Q: What chemical problem does this site pose?

A: The target, a rhodanese-related sulfurtransferase from Bacillales, presents helices bearing aromatic and polar side chains beside a loop rich in acidic ones. A nanobody must cover greasy surface while satisfying the polar groups it buries. All structures and binding effects here are computed, with no experimental measurement behind them.

Q: Here are the sequences, each numbered sequentially rather than by an antibody scheme.

Target: MDILNWLEHWFHNNCNGDWEHCHGIRIGTLDNPGWCVEISLFETYLEDSPFRNVKIERSNDDWIHCTAEDNVFKGYGGVKNLEEILNIFRKWASG

Starting nanobody: QVQLQESGGGLVQAGGSLRLSCAGSGRLSDINVMAWFRQAPGKEREFVSSIWWSNGRTVYRDSVKGRFTIARDNAANAVYLQMNSLKPEDTAVYYCAAYDGEEALTYWGQGTQVTVSS

Modelled complex:
């Protein structure tokens, strides 16, 4: 399954009329430039689950920093790293 | 294909206990997390507790921490929810869920009614 379809299914599975209104997923851009991904873990099966932080720096334009502190997955990366960030989340969420 | 069957629901007085069971069958090797959800009349379905199948790590919603315990029995392909110190607010249909994380699929049981009287 491709990563966007996987993310849509994961999101839909957590929708209950309230979670997607109060929490949800945010994907945006950084001024550096780059990508910012924030995914709420509250009231999901990932709540309070351990995450090994990811820090990959290959160049000024190719880098990834991922954490899961305070029940929010936060992925930051360079202009070409969006899919890679999302796959890091998928891998962790799939165990 | 995964099939889930809940049991153990019923009527209990406040302060009492119940133990719910969820028996799974089918392709359980693809399942990474088992969970309990509940839904009261007129309310949205809400997460109660989950357990990672491989290592037994557990998660609980705040309102049930210290009162509910989720456990697994790998030999029986089952998960249990021990519910102690029950309150009227715990009244709901309780659903067992199984997650296939690689396919992002959720399988649901049919539900078992728990009613807590004052």
């Amino acid at each position: 399954m491709d990563i966007l379809n996987w993310l849509e299914h994961w999101f839909h599975n957590n929708c209950n009329g309230d979670w997607e209104h109060c929490h949800g997923i945010r994907i945006g851009t950084l001024d550096n430039p780059g990508w910012c991904v924030e995914i709420s873990l509250f009231e999901t099966y990932l709540e309070d689950s351990p995450f090994r932080n990811v820090k990959i720096e290959r160049s000024n334009d190719d880098w990834i920093h991922c954490t899961a502190e305070d029940n929010v997955f936060k992925g930051y990366g360079g202009v070409k790293n969006l899919e890679e960030i999302l796959n890091i989340f998928r891998k962790w969420a799939s165990g | 294909q995964v099939q889930l069957q809940e049991s153990g629901g019923g009527l209990v007085q406040a302060g009492g206990s119940l133990r719910l069971s969820c028996a799974g069958s089918g392709r359980l090797s693809d399942i990474n997390v088992m969970a309990w959800f509940r839904q009261a009349p007129g309310k949205e379905r809400e997460f109660v507790s989950s357990i990672w199948w491989s290592n037994g790590r557990t998660v609980y919603r705040d309102s049930v921490k210290g009162r509910f315990t989720i456990a697994r029995d790998n030999a029986a392909n089952a998960v249990y929810l021990q519910m102690n110190s029950l309150k009227p607010e715990d009244t709901a249909v309780y659903y067992c869920a199984a997650y296939d994380g690689e396919e992002a699929l959720t399988y649901w049981g049919q539900g078992t009614q728990v009613t807590v009287s004052s």

Each variant is made from the incumbent, the best design so far, and compared with it. What comes of tryptophan 52 to isoleucine in CDR2 with glutamate 103 to valine in CDR3?

A: The variant is inferior by the score, so the start remains the incumbent. Neither has a reliable predicted placement on the target, so contacts cannot explain the difference.

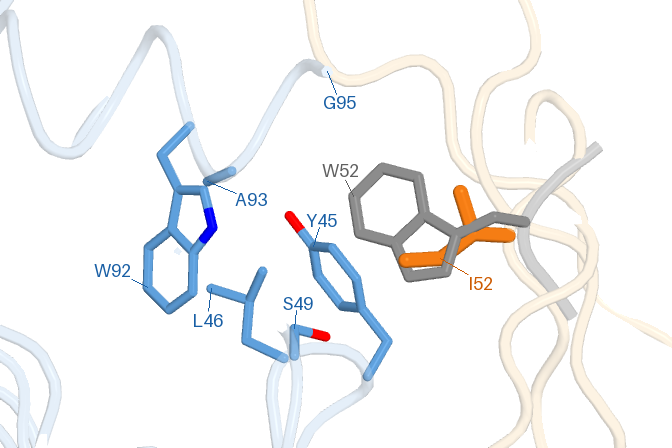
Tryptophan 52 to isoleucine, with target residues including Tyr45, Leu46 and Trp92; close-ups show the old side chain in gray, the new in orange and the target in blue. Dashes in these pictures mark polar contacts in a single prediction; the text goes by what most predictions agree on, which may be fewer bonds.

Q: What about tyrosine 99 to valine, in CDR3?

A: Predicted affinity rises, and this becomes the incumbent. The nanobody now settles into a defined position, with Val99 against the target's Tyr45. A compact hydrophobic side chain plausibly leaves room for that ring where a second tyrosine would crowd it.

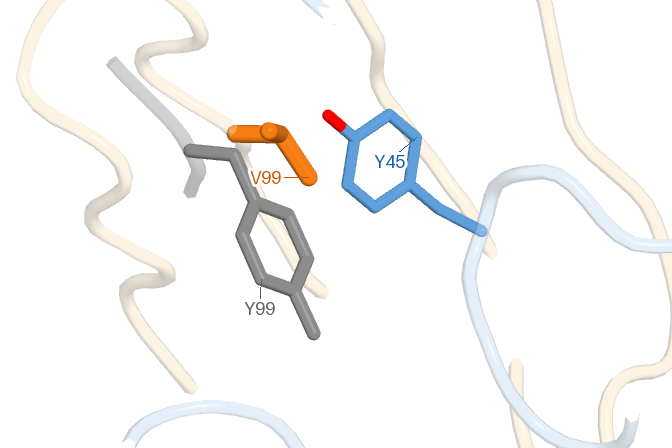
Tyrosine 99 to valine, with the target's Tyr45.

Q: And tryptophan 52 to tyrosine with serine 54 to asparagine, both in CDR2?

A: Predicted affinity falls sharply. In the incumbent, Trp52 lies against the target's Tyr45, Leu46 and Gly95, and Ser54 hydrogen-bonds to the Gly95 backbone. The variant has no dependable placement. A smaller ring may cover too little, or the longer amide may miss the bond.

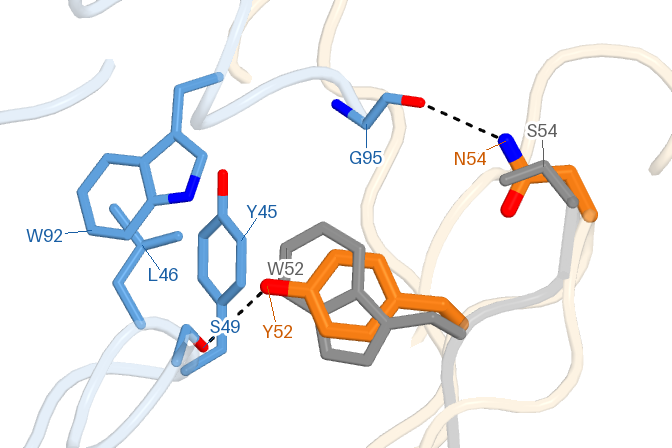
Tryptophan 52 to tyrosine and serine 54 to asparagine, with target residues including Tyr45, Leu46 and Gly95.

Q: How do glutamate 103 to asparagine and threonine 106 to glutamate fare, in CDR3?

A: The pair is superior by the score, and both edits carry forward. Glu103 only grazes the target's Met1 and His9, and Asn103 is similarly light on Met1 and Trp6. Glu106, however, rests against the target's Asn13, which threonine merely brushes. Its longer reach may help, though the two edits cannot be credited separately.

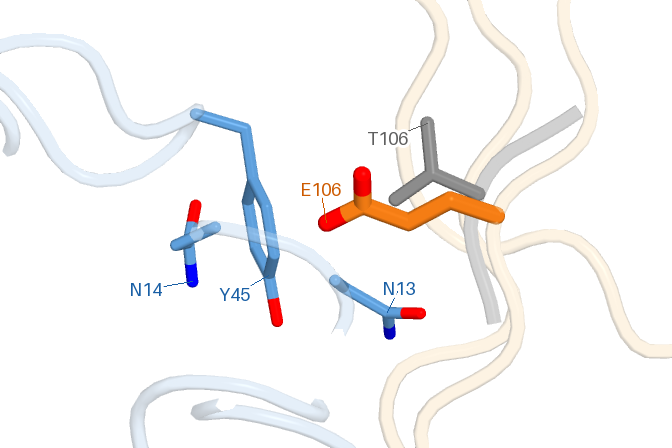
Threonine 106 to glutamate, with the target's Asn13, Asn14 and Tyr45.

Q: What follows from asparagine 103 to glycine?

A: A large fall in predicted affinity, and the binding position becomes uncertain. The faint contacts of Asn103 with the target's Met1 and Trp6 hardly account for that. Glycine frees the backbone, so CDR3 may no longer hold its shape.

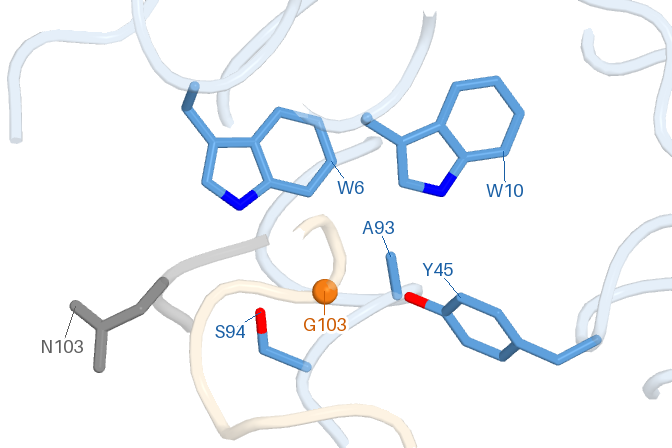
Asparagine 103 to glycine, overlaid on the incumbent's pose, with target residues including Trp6 and Trp10.

Q: Take asparagine 32 to aspartate, in CDR1, with serine 54 to asparagine.

A: This is inferior by the score. Asn32 hydrogen-bonds to the backbone of the target's Ala93 and Ser94, at the end of a helix. Asp32 still touches Ser94 but loses both bonds, as expected if they need a donor, which a carboxylate lacks. Asn54 also gives up the bond to the target's Gly95. A new contact between the binder's Trp52 and the target's Ala93 evidently does not compensate.

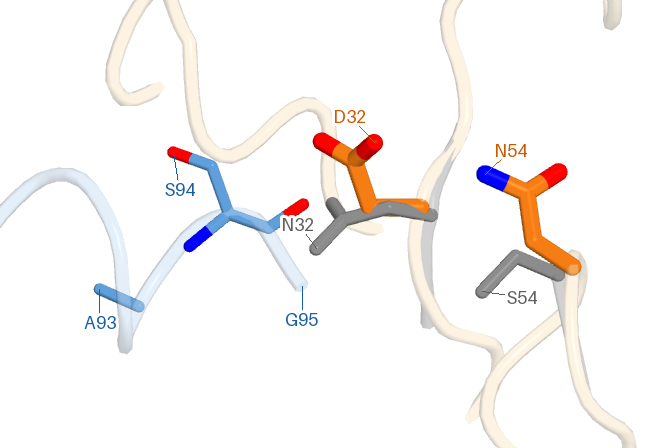
Asparagine 32 to aspartate and serine 54 to asparagine, with the target's Ala93, Ser94 and Gly95.

Q: What does glycine 101 to arginine do in CDR3?

A: Predicted affinity falls steeply. Gly101 uses its backbone to hydrogen-bond with the target's Trp6 and Ser94, whereas the arginine variant finds no convincing position. So close an approach probably leaves little space for a side chain.

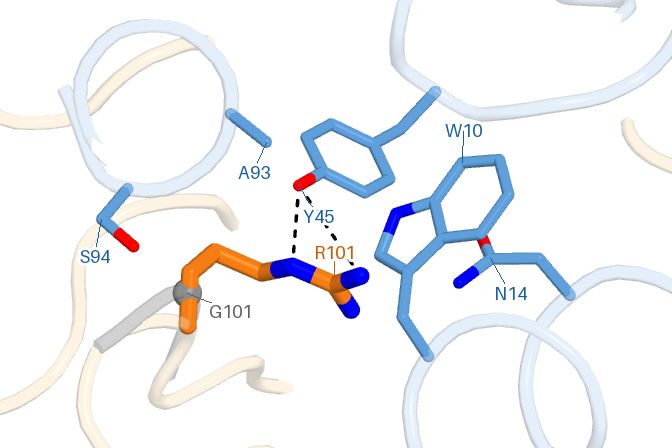
Glycine 101 to arginine, with target residues including Trp10, Tyr45 and Ser94.

Q: And valine 99 to isoleucine?

A: By the score, it is inferior. Ile99 still meets the target's Tyr45, but contacts shift elsewhere. The binder's Phe37 leaves the target's Thr44, and Ser54 loses its bond to Gly95. The binder's Phe47 gains packing and a backbone hydrogen bond with the target's Glu43, while the binder's Glu46 comes near that same negative charge. One extra carbon seems enough to nudge the whole nanobody.

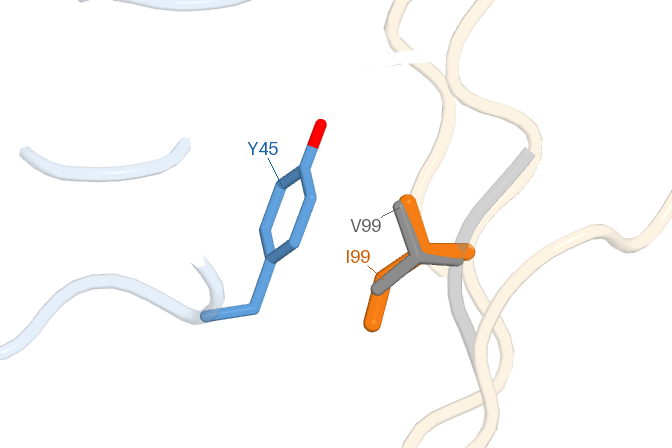
Valine 99 to isoleucine, with the target's Tyr45.

Q: What of arginine 57 to leucine, in CDR2, with asparagine 103 to glycine?

A: The variant is far inferior by the score. The incumbent's Arg57 lies on the target's Pro50 and its Asn103 skims Met1 and Trp6, but the variant cannot be placed with confidence. Gly103 alone has a similar effect, so this says little about leucine.

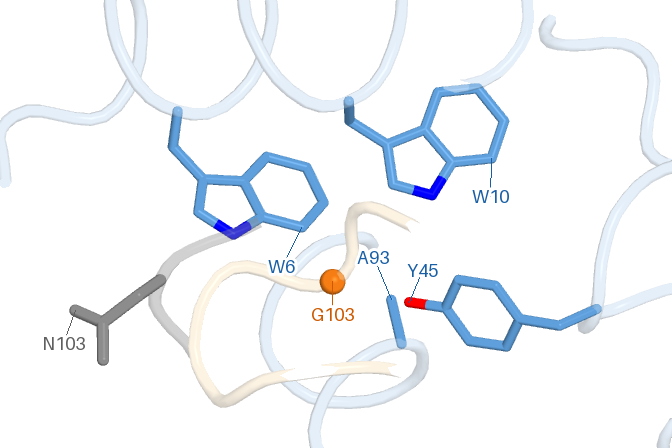
Asparagine 103 to glycine, overlaid on the incumbent's pose, with the target's Trp6, Trp10, Tyr45 and Ala93.

Q: Consider valine 33 to isoleucine, in CDR1, with glutamate 106 to leucine.

A: Predicted affinity falls. Both positions keep their target partners, Tyr45 for 33 and Asn13 for 106. Yet the binder's Asn32 loses its bonds to Ala93 and Ser94, and its Trp52 comes off Tyr45. Added bulk at 33 may displace these neighbors, though leucine beside a polar amide could also contribute.

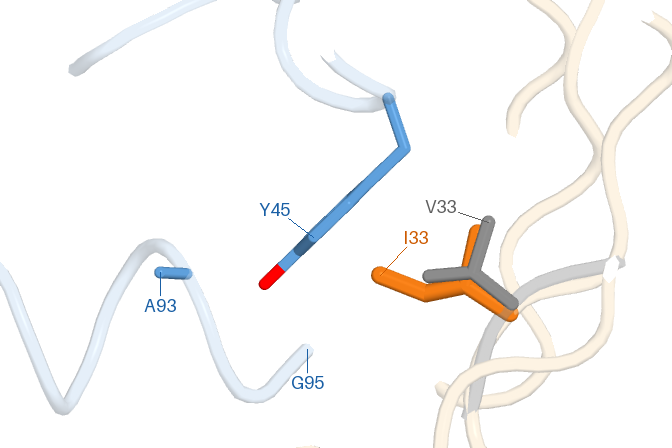
Valine 33 to isoleucine, with the target's Tyr45, Ala93 and Gly95.

Q: What about glutamate 106 to alanine, alone?

A: It too is inferior by the score. Alanine touches the target's Asn13 as glutamate does, so the contacts leave the result unexplained. Glutamate's length or polarity may suit this spot better.

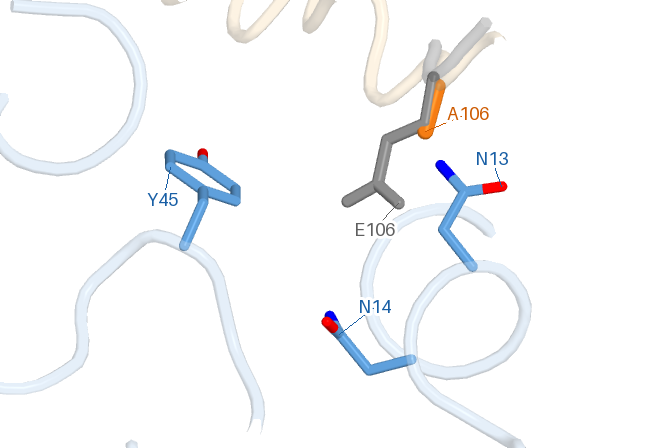
Glutamate 106 to alanine, with the target's Asn13, Asn14 and Tyr45.

Q: How does tryptophan 52 to leucine do with alanine 104 to leucine, in CDR3?

A: There is a large fall in predicted affinity, and no trustworthy pose remains. Ala104 nestles against the target's Trp6, His9 and Trp10, with a backbone hydrogen bond to Asn13. Leucine may be too big there, and too small to replace Trp52 across Tyr45, Leu46 and Gly95. Either could be responsible.

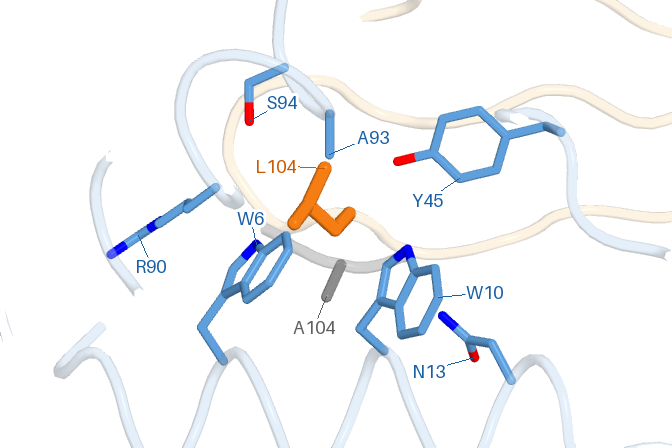
Alanine 104 to leucine, overlaid on the incumbent's pose, with target residues including Trp6, Trp10 and Asn13.

Q: And serine 54 to glutamine with glycine 101 to asparagine?

A: By the score, this is far inferior, and its placement is unresolved. Both edits enlarge small residues that hydrogen-bond to the target, Ser54 to Gly95 and Gly101 to Trp6 and Ser94. Crowding at 101 would fit the arginine result, although glutamine may share the blame.

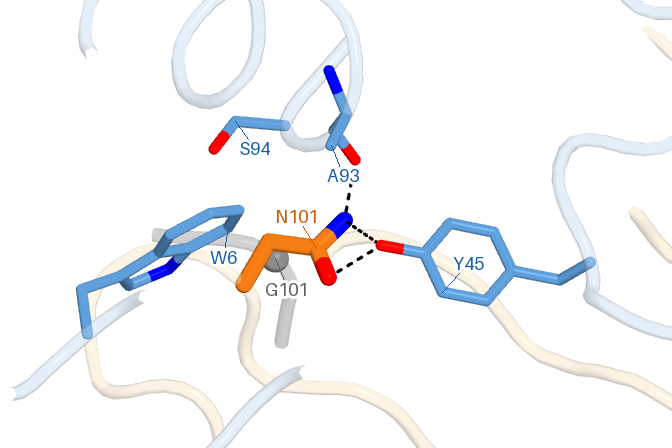
Glycine 101 to asparagine, with the target's Trp6, Tyr45, Ala93 and Ser94.

Q: What happens with asparagine 32 to leucine?

A: Predicted affinity falls a long way, and the nanobody has no settled position. Leucine is about the size of asparagine, but its side chain cannot hydrogen-bond to the target's Ala93 and Ser94 backbone. Together with the aspartate variant, this suggests that the amide's donor group matters.

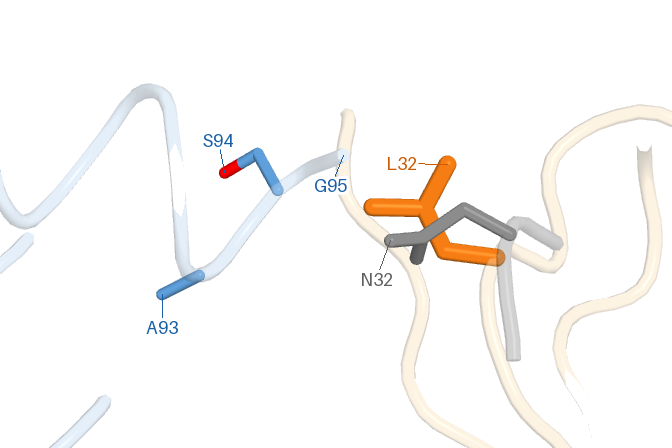
Asparagine 32 to leucine, with the target's Ala93, Ser94 and Gly95.

Q: What about asparagine 103 to serine with alanine 104 to glycine?

A: The pair is much inferior by the score, with no credible pose. Glycine removes the methyl group that Ala104 offers the target's Trp6, His9 and Trp10, and may loosen the loop. Serine replaces a residue with only glancing contacts, but position 103 is sensitive, so it cannot be cleared.

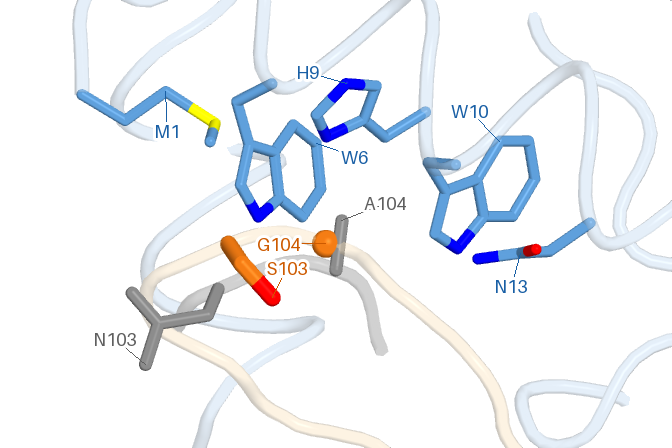
Alanine 104 to glycine and asparagine 103 to serine, with target residues including Trp6, His9 and Trp10.

Q: And tryptophan 52 to serine with valine 99 to leucine?

A: Predicted affinity falls heavily, and the docking becomes unreliable. Both original residues press on the target's Tyr45. Serine removes the broad ring from one of those contacts, while leucine adds bulk and different branching at the other, so the fit around that tyrosine probably suffers.

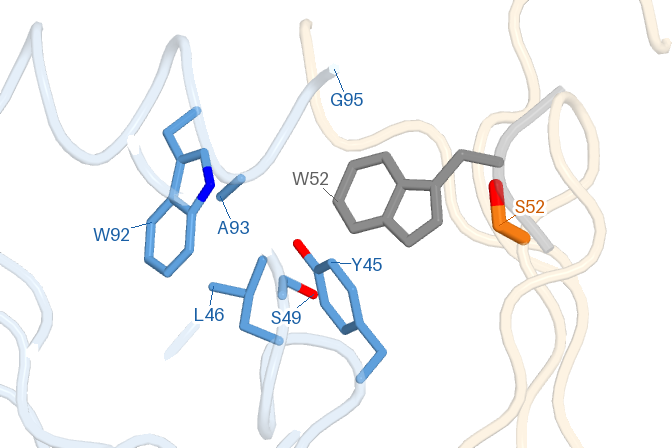
Tryptophan 52 to serine, with target residues including Tyr45, Leu46 and Gly95.

Q: What comes of glycine 101 to aspartate with alanine 104 to leucine?

A: This variant is far inferior by the score and lacks a well-defined position. The incumbent's Gly101 and Ala104 bring the CDR3 backbone within hydrogen-bonding distance of the target's Trp6, Ser94 and Asn13. Larger side chains likely hold it away, though their effects are not separated here.

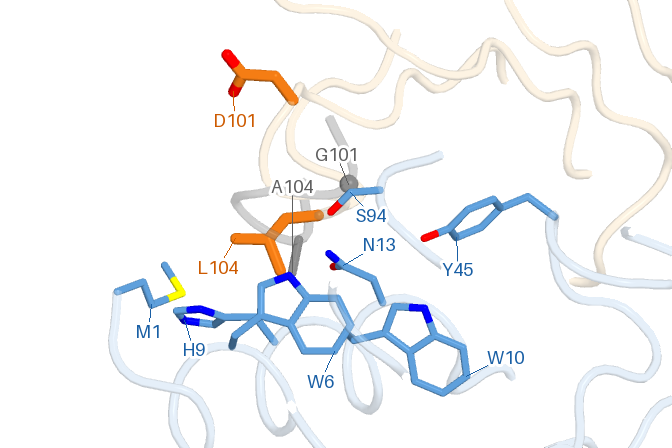
Alanine 104 to leucine and glycine 101 to aspartate, with target residues including Trp6, Trp10 and Ser94.

Q: How about asparagine 55 to aspartate with arginine 57 to leucine, both in CDR2?

A: Predicted affinity rises, and both edits are kept. Position 55 has no lasting target contact before or after, and Leu57 sits on the target's Pro50 just as arginine does, so the contacts do not explain the gain. A nonpolar side chain may suit the proline ring better, but neither edit is tested alone.

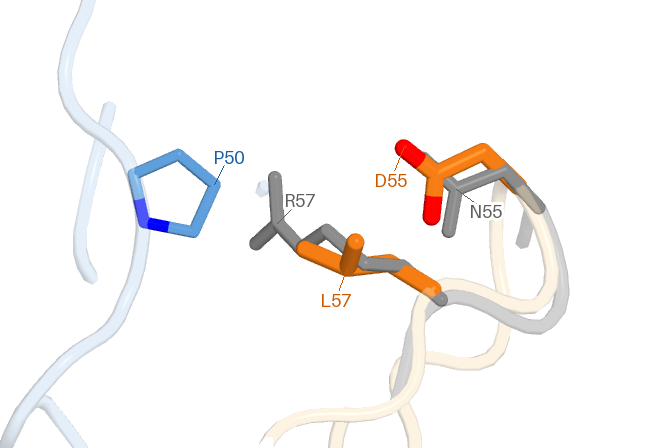
Arginine 57 to leucine and asparagine 55 to aspartate, with the target's Pro50.

Q: Which design is best overall?

A: That last variant, which carries Asp55, Leu57, Val99, Asn103 and Glu106. It is far superior to the start by the score, and its interface is confidently predicted.

Final nanobody: QVQLQESGGGLVQAGGSLRLSCAGSGRLSDINVMAWFRQAPGKEREFVSSIWWSDGLTVYRDSVKGRFTIARDNAANAVYLQMNSLKPEDTAVYYCAAVDGENALEYWGQGTQVTVSS

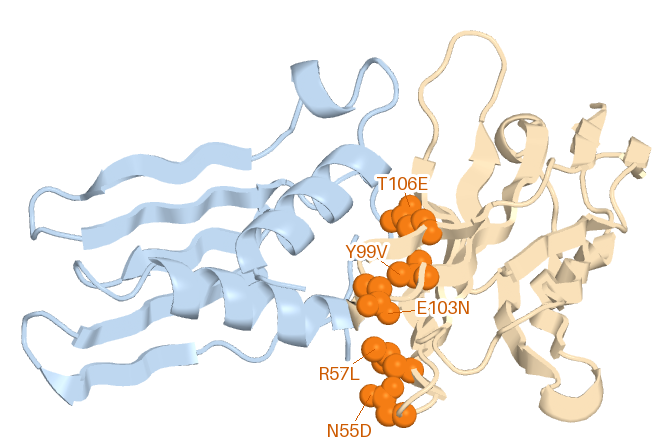
The whole final complex, with the target pale blue, the binder pale orange and the side chains that differ from the start as orange spheres.

Q: So what does this target want from a binder?

A: The predictions favor a close hydrophobic fit around the target's Tyr45, supplied by the binder's Val33, Phe37, Phe47, Trp52 and Val99. Valine is preferred at 99 over tyrosine or isoleucine. Every variant replacing Trp52 does worse, though each carries another edit. Further along the target's loop, the binder's Val59 meets Asp48 and Ser49, and Leu57 covers Pro50.

At the target's C-terminal end, they favor hydrogen-bond partners: the binder's Asn32 for Ala93 and Ser94, and Ser54 for Gly95. Against the helices, they favor small residues, Gly101 and Ala104, which let the CDR3 backbone bond directly, as it also does from Glu102 to the target's Arg90 and Ser94. Asn103 appears to support that loop, and glutamate is preferred to alanine at 106.

The predictions argue against extra bulk at 99, 101 and probably 104, glycine at 103, and losing the donor at 32. The binder's Glu44 and Asp62 remain near acidic target residues, and whether relieving that repulsion would help is untested.